Designing a minibinder against a plant cystatin

The target was a cystatin domain-containing protein from a flowering plant (Mesangiospermae), possibly one domain of a longer chain.

Target sequence: MARKSGSLVGGWKPIEDIKDPHVQELGEFAVSEHNKEAKKNLKFDQVVRGDTQVVSGLKYRLVVTAKDGSVKNEYEAIVWEKAWLGFKNLTSFKQL

The site spanned the target's strand residues T52, V54, L58 and Y60, neighbouring loops, and helical stretches around H22 and W84. The binder, 82 residues long, faced it with helices 3 and 4.

Starting binder: DEDEEYEGLSEEEKEFIDEEVKELFEDNGIEKKFSPSKVKEVRKKFKRYVAQLIRVLGLKEARKQIRYVKKQFWKGLKKILQ

Structure prediction before any mutation:
Amino acid sequence: MARKSGSLVGGWKPIEDIKDPHVQELGEFAVSEHNKEAKKNLKFDQVVRGDTQVVSGLKYRLVVTAKDGSVKNEYEAIVWEKAWLGFKNLTSFKQL
Amino acid sequence: DEDEEYEGLSEEEKEFIDEEVKELFEDNGIEKKFSPSKVKEVRKKFKRYVAQLIRVLGLKEARKQIRYVKKQFWKGLKKILQ
């Protein structure tokens, strides 16, 4: 049995519909949480690409754009969601 | 039956979720172990999880992941029910 890396159980898989409203909400959540934690005022713009991984719930690895003042930058956010609990947690946020 | 969990899903996708719910419940004896209200809660939670999986990865990938999804869900659920 041979599988491509994109077919592996529990691996990162590209998000099919990046425009999905819930995916966009998770990106906005990530920026909002980062602002609180890092005492910043980034303005969420959109999620432009990302992957998801099955864990206990879903982990999302999202690339978001957000404005820092007048400058738009890209950031990578990792959000862990257990949809059945209404649980969301920002586990990583970094500028690319 | 027209829950928020199924919003935006095709007939085929809804049938997949219903089938997998049935299997999860039979494999783990959920209807025998829990009250009707708790069974309803578990069903809703699992539907939510799989529906989101389908929305972000599509049905083809969801079919590949479903066994692992069931394992992860059941582990998480046991902690909640304790």

All structures and binding outcomes here were computed, not measured. Each trial added mutations to the template, meaning the best design so far, and was compared with it.

Trial 1. R48F, Y68S and Q72S replaced binder residues that rested on the target's A83, V9 and V54, and V55, respectively. The variant was level with the template by the score and was not kept. F48 reached the target's H22 as well as A83, S68 had no lasting contact, and S72 made only glancing ones. Gains and losses may have cancelled.

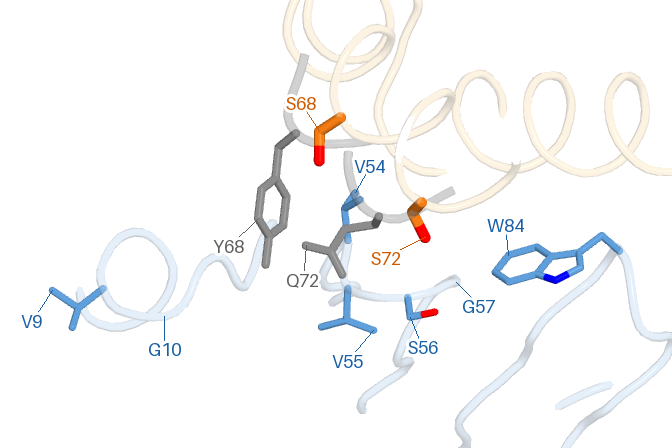
Q72S and Y68S near the target's V9, V54 and V55, with old side chains gray, new ones orange and target residues blue. Dashes in these pictures mark polar contacts in a single prediction; the discussion ignores those that don't recur across predictions.

Trial 2. V56W, G58R and E61A were combined. The binder's V56 had packed on the target's T52 and shared a backbone hydrogen bond with E16, while G58 grazed target E16 and E61 lay against target K13. The result was inferior by the score. No reliable binding pose emerged, and no single mutation could be blamed.

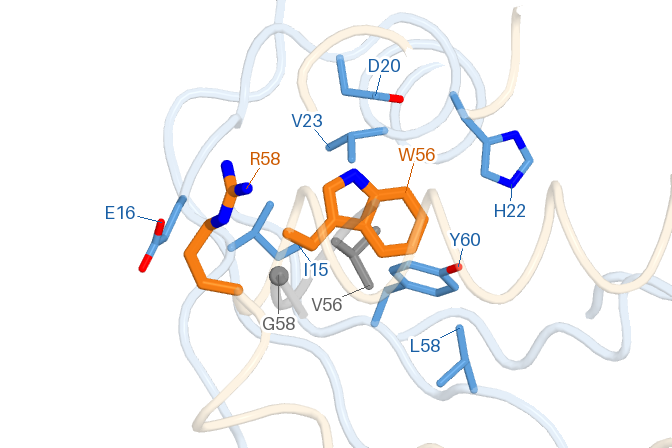
V56W and G58R near the target's I15, E16 and Y60.

Trial 3. G76T added a side chain in helix 4, where glycine had no consistent target contact. This proved superior by the score and became the template. T76 packed against the target's W84 and hydrogen-bonded to it, so threonine's combination of methyl and hydroxyl groups probably suited that ring's surroundings.

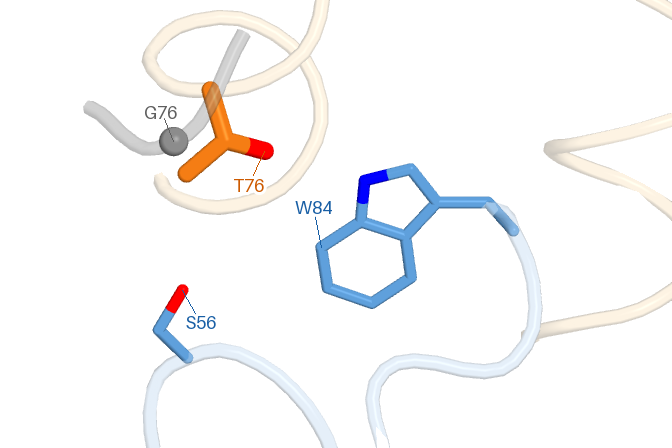
G76T with the target's S56 and W84.

Trial 4. V56E put an acid in place of the binder valine that met the target's T52 and the backbone of E16. By the score it was far inferior, and the complex could not be modelled with confidence. A charge probably sat poorly among the largely nonpolar target side chains nearby.

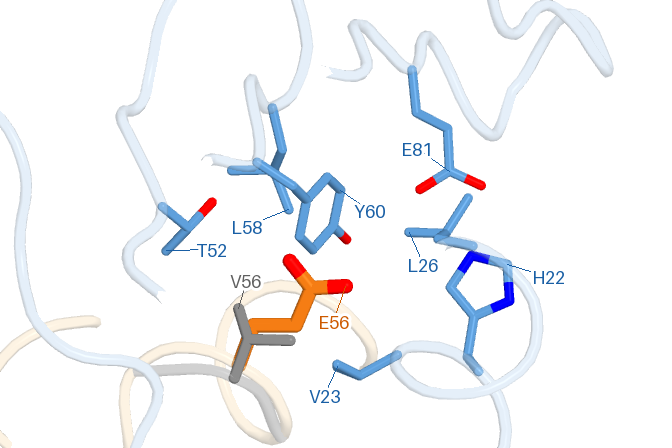
V56E, laid onto the earlier design's pose, near the target's V23, T52, L58 and Y60.

Trial 5. K45W replaced a helix 3 lysine that lay on the target's W84 and hydrogen-bonded to its backbone. The score was about unchanged, and the template stayed. Tryptophan kept both interactions, and despite some shifted contacts elsewhere, its ring apparently offered no net advantage.

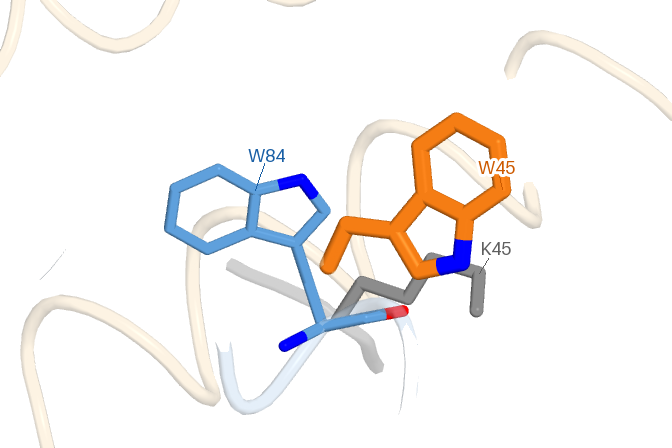
K45W beside the target's W84.

Trial 6. Y68I exchanged a helix 4 tyrosine that covered the target's V9, V54 and V55. The mutant was inferior by the score. Isoleucine reached only V9, and the lost coverage may have mattered with nothing else changed to offset it.

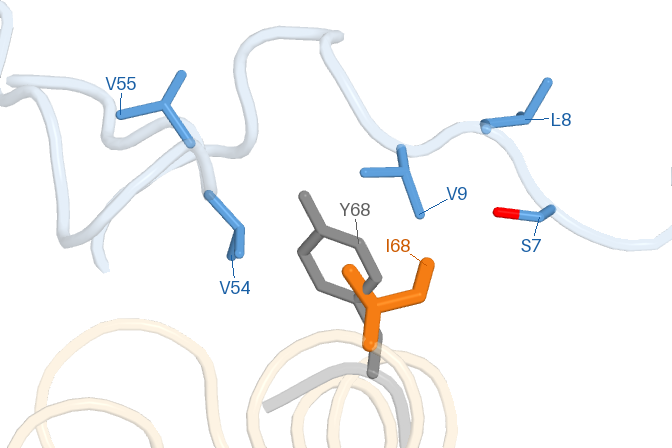
Y68I with the target's V9, V54 and V55.

Trial 7. R55H altered a helix 3 arginine lying against the target's D20. It came out inferior by the score, with its placement on the target uncertain. Shorter and usually neutral, histidine was probably a poorer partner for that aspartate.

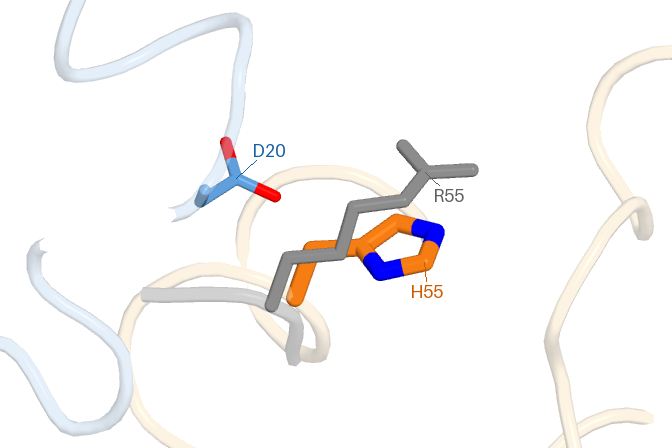
R55H beside the target's D20.

Trial 8. Y68Q, Q72D and L77M all fell in helix 4. Y68 had covered the target's V9, V54 and V55, Q72 had brushed V55 and S56, and L77 had scarcely reached W84. The combination was superior by the score, and all three were carried forward. Q68 touched only target V9, but D72 settled against S56 and M77 against W84. These closer contacts may have outweighed losing the tyrosine, though no mutation was isolated.

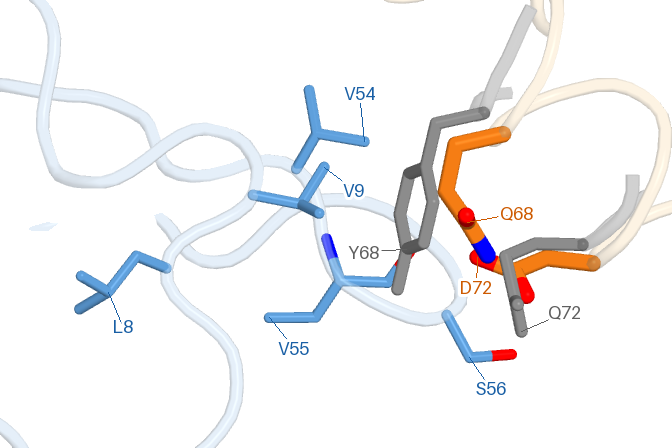
Y68Q and Q72D near the target's V9, V54, V55 and S56.

Trial 9. D72L made the binder residue beside the target's S56 hydrophobic. The score placed it as inferior to the template. Leucine packed on target V55 instead, and the binder's T76 lost its hydrogen bond to W84. A small polar residue may have fitted this loop better.

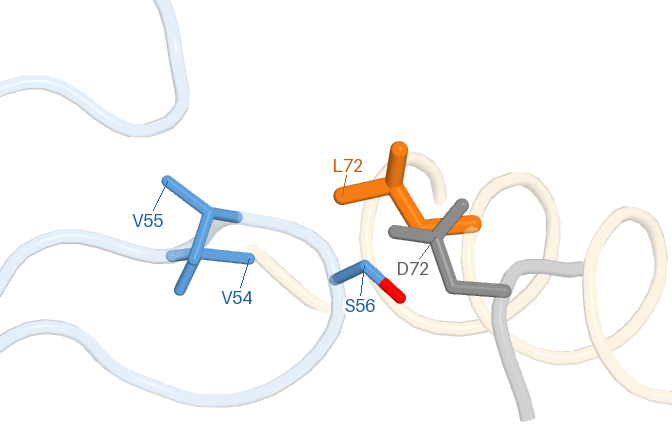
D72L with the target's V54, V55 and S56.

Trial 10. R48K swapped one basic residue for another at a binder position that by then had no stable target contact. The two designs were comparable by the score, and arginine stayed. Lysine made no lasting contact either, which probably explained the tie.

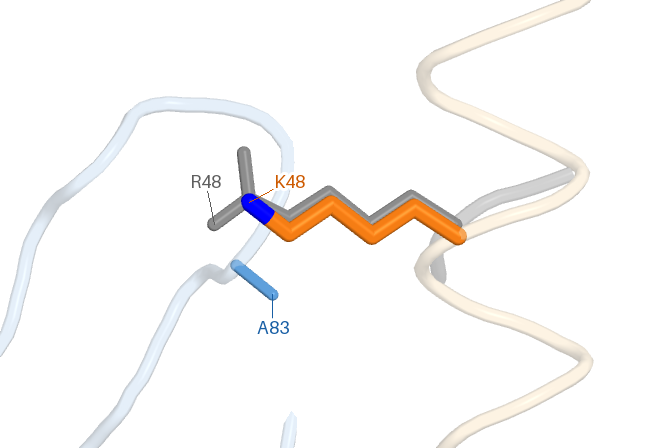
R48K near the target's A83.

Trial 11. K45R, L57V and Q68M changed binder residues that touched the target's W84, K13 and T52, and V9, respectively. The variant was far inferior by the score and yielded no dependable pose. Shortening L57 may have removed useful packing, but the three effects could not be separated.

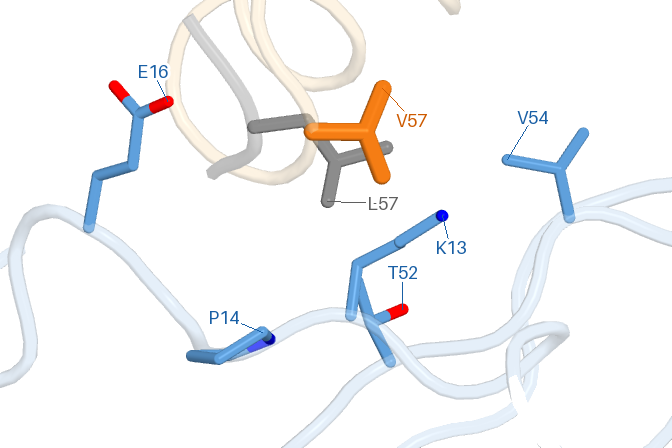
L57V with the target's K13 and T52.

Trial 12. I80W enlarged a helix 4 residue resting on the target's L85. This was inferior by the score. Tryptophan still packed on L85, so the contacts did not explain the decline.

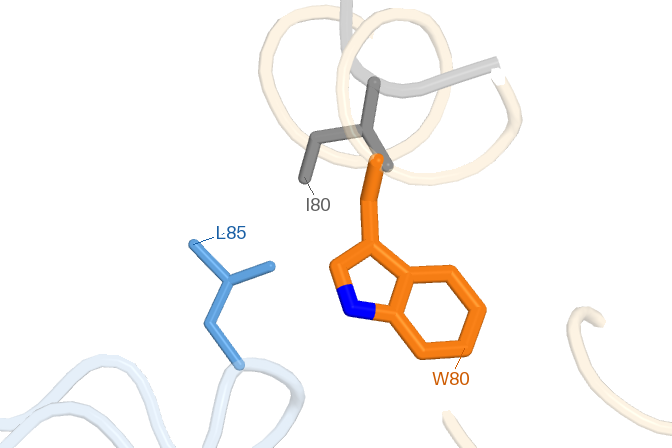
I80W beside the target's L85.

Trial 13. L57Y, Q65M and T76S were made together. The binder's L57 had met the target's K13 and T52, Q65 had lain on V54, and T76 had hydrogen-bonded to W84. By the score the result was far inferior, and no convincing complex was predicted. Tyrosine may have fitted poorly at binder position 57, though either other mutation could have contributed.

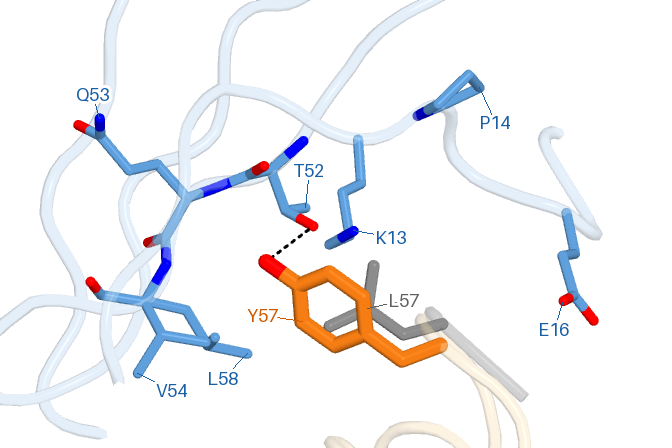
L57Y near the target's K13, T52 and V54.

Trial 14. Q52L replaced a helix 3 glutamine packed against the target's H22. It was far superior by the score and became the template. Leucine kept the H22 contact, while the binder's Y49 gained packing on target A83, L53 met target L58, and R55 formed a salt bridge with target D20. Binder K45 stopped packing on W84. A nonpolar side chain probably let helix 3 seat more closely on this partly hydrophobic surface.

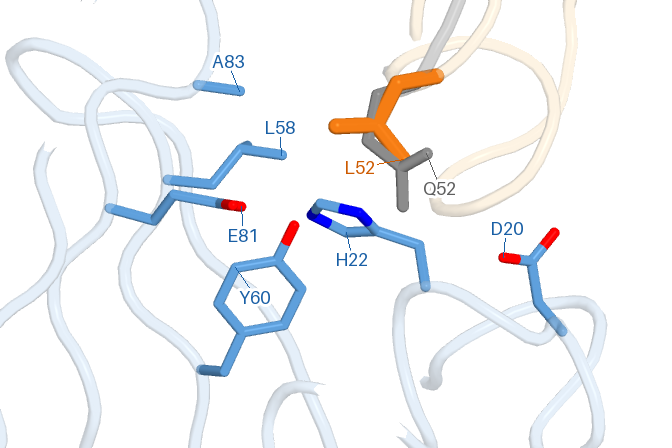
Q52L with the target's D20, H22, L58, Y60 and A83.

Trial 15. V56W was tried alone. The binder's valine by then sat against the target's I15, T52 and Y60, retaining its backbone hydrogen bond with E16. The mutant was far inferior by the score, with no trustworthy pose. Tryptophan was probably too large for this recess, which could also have contributed in trial 2.

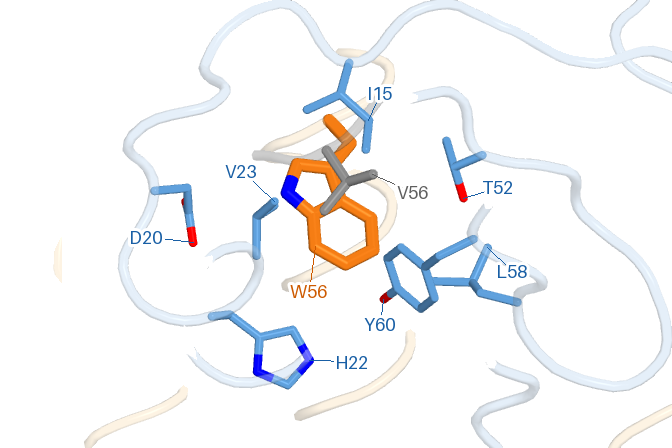
V56W among the target's I15, T52 and Y60.

Trial 16. V69L lengthened a helix 4 residue that only skimmed the target's V54. The score rated it inferior. L69 found no consistent partner, and although binder L52 gained target L58, the binder's Y49 and L53 lost their packing on A83 and L58. The larger side chain may have nudged helix 3.

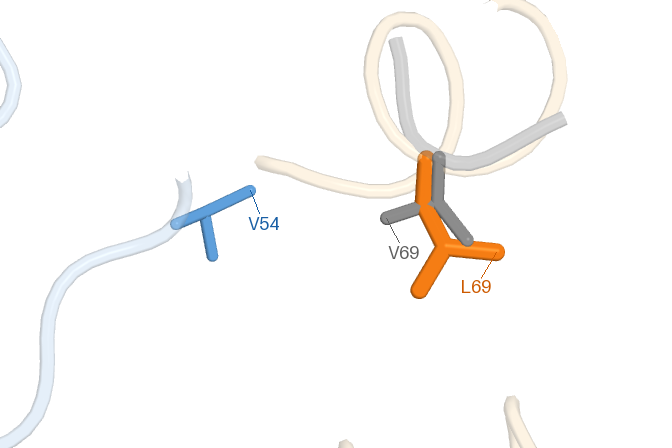
V69L near the target's V54.

Trial 17. Y6F, Q65A and K75G were combined. Of the original binder residues, only Q65 had a steady target partner, V54. The design was far inferior by the score. A65 still touched V54, F6 and G75 stayed clear of the target, and binder Y49 lost target A83. These modest changes did not readily explain so large a drop.

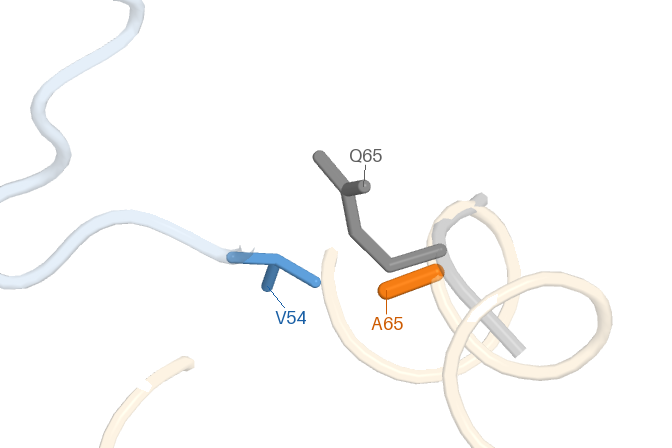
Q65A beside the target's V54.

Trial 18. K75G, on its own, removed a helix 4 side chain with no regular target contact. It was about equal by the score and was not adopted. Glycine also stayed clear of the target. The drop in trial 17 therefore probably involved Y6F, Q65A or their combination with this mutation.

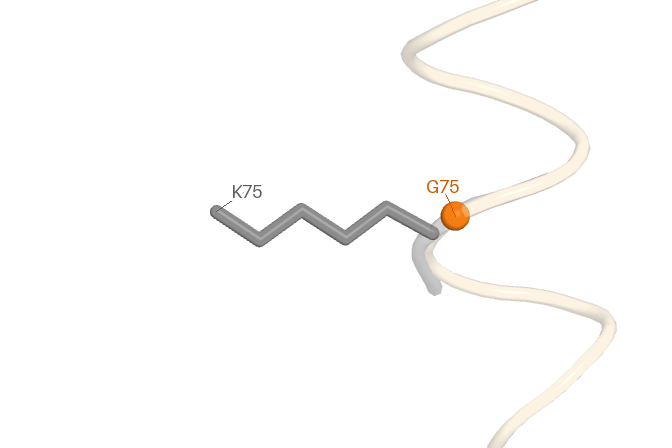
K75G, with no target residue close enough to be drawn.

Trial 19. K71R changed another helix 4 lysine without a steady target partner. The score barely moved, and the template was retained. Arginine kept the charge and likewise did not engage the target, so little effect was to be expected.

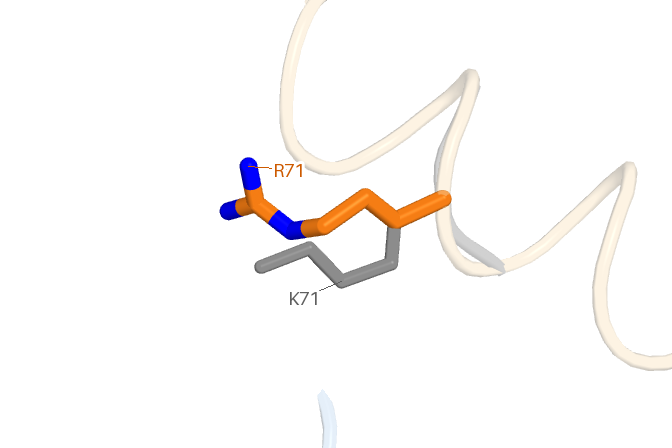
K71R, with no target residue near enough to show.

The best design was that of trial 14, carrying Q52L, Y68Q, Q72D, G76T and L77M. It was far superior to the start by the score, and its interface was predicted with confidence.

Final binder: DEDEEYEGLSEEEKEFIDEEVKELFEDNGIEKKFSPSKVKEVRKKFKRYVALLIRVLGLKEARKQIRQVKKDFWKTMKKILQ

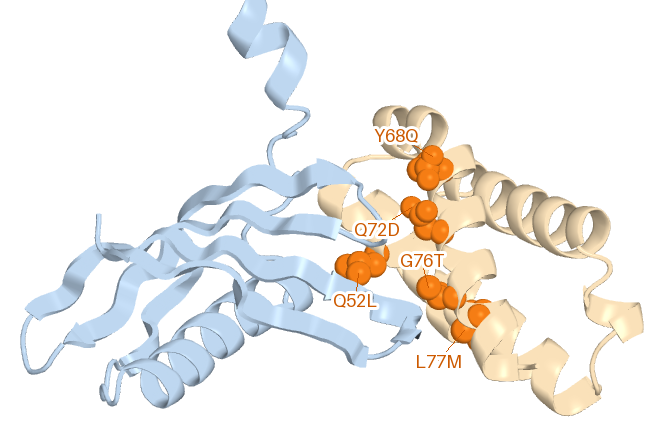
The final complex, with the target pale blue, the binder pale orange and side chains that differ from the start as orange spheres.

The predictions favored a closely fitted, mostly nonpolar helix 3. Binder L52 lay on the target's H22, L53 on L58, Y49 on L58, A83 and W84, and L57 on K13 and T52. Position 56 favored compact valine against the target's I15, T52 and Y60, with a backbone hydrogen bond to E16. At the edges, binder R55 paired with target D20, and K45 hydrogen-bonded to the backbone of W84, as tryptophan also could.

On helix 4, the favored arrangement surrounded the target's W84 with binder F73, M77 and a hydrogen-bonding T76. Small, polar D72 met target S56, while binder Q65 and E61 rested on target V54 and K13.

The predictions argued against bulk or negative charge at binder position 56, histidine at 55, isoleucine at 68, leucine at 69 or 72, and tryptophan at 80. Changes to L57 also fared badly, though only in combinations. The single mutations at binder positions 48, 71 and 75 made little predicted difference.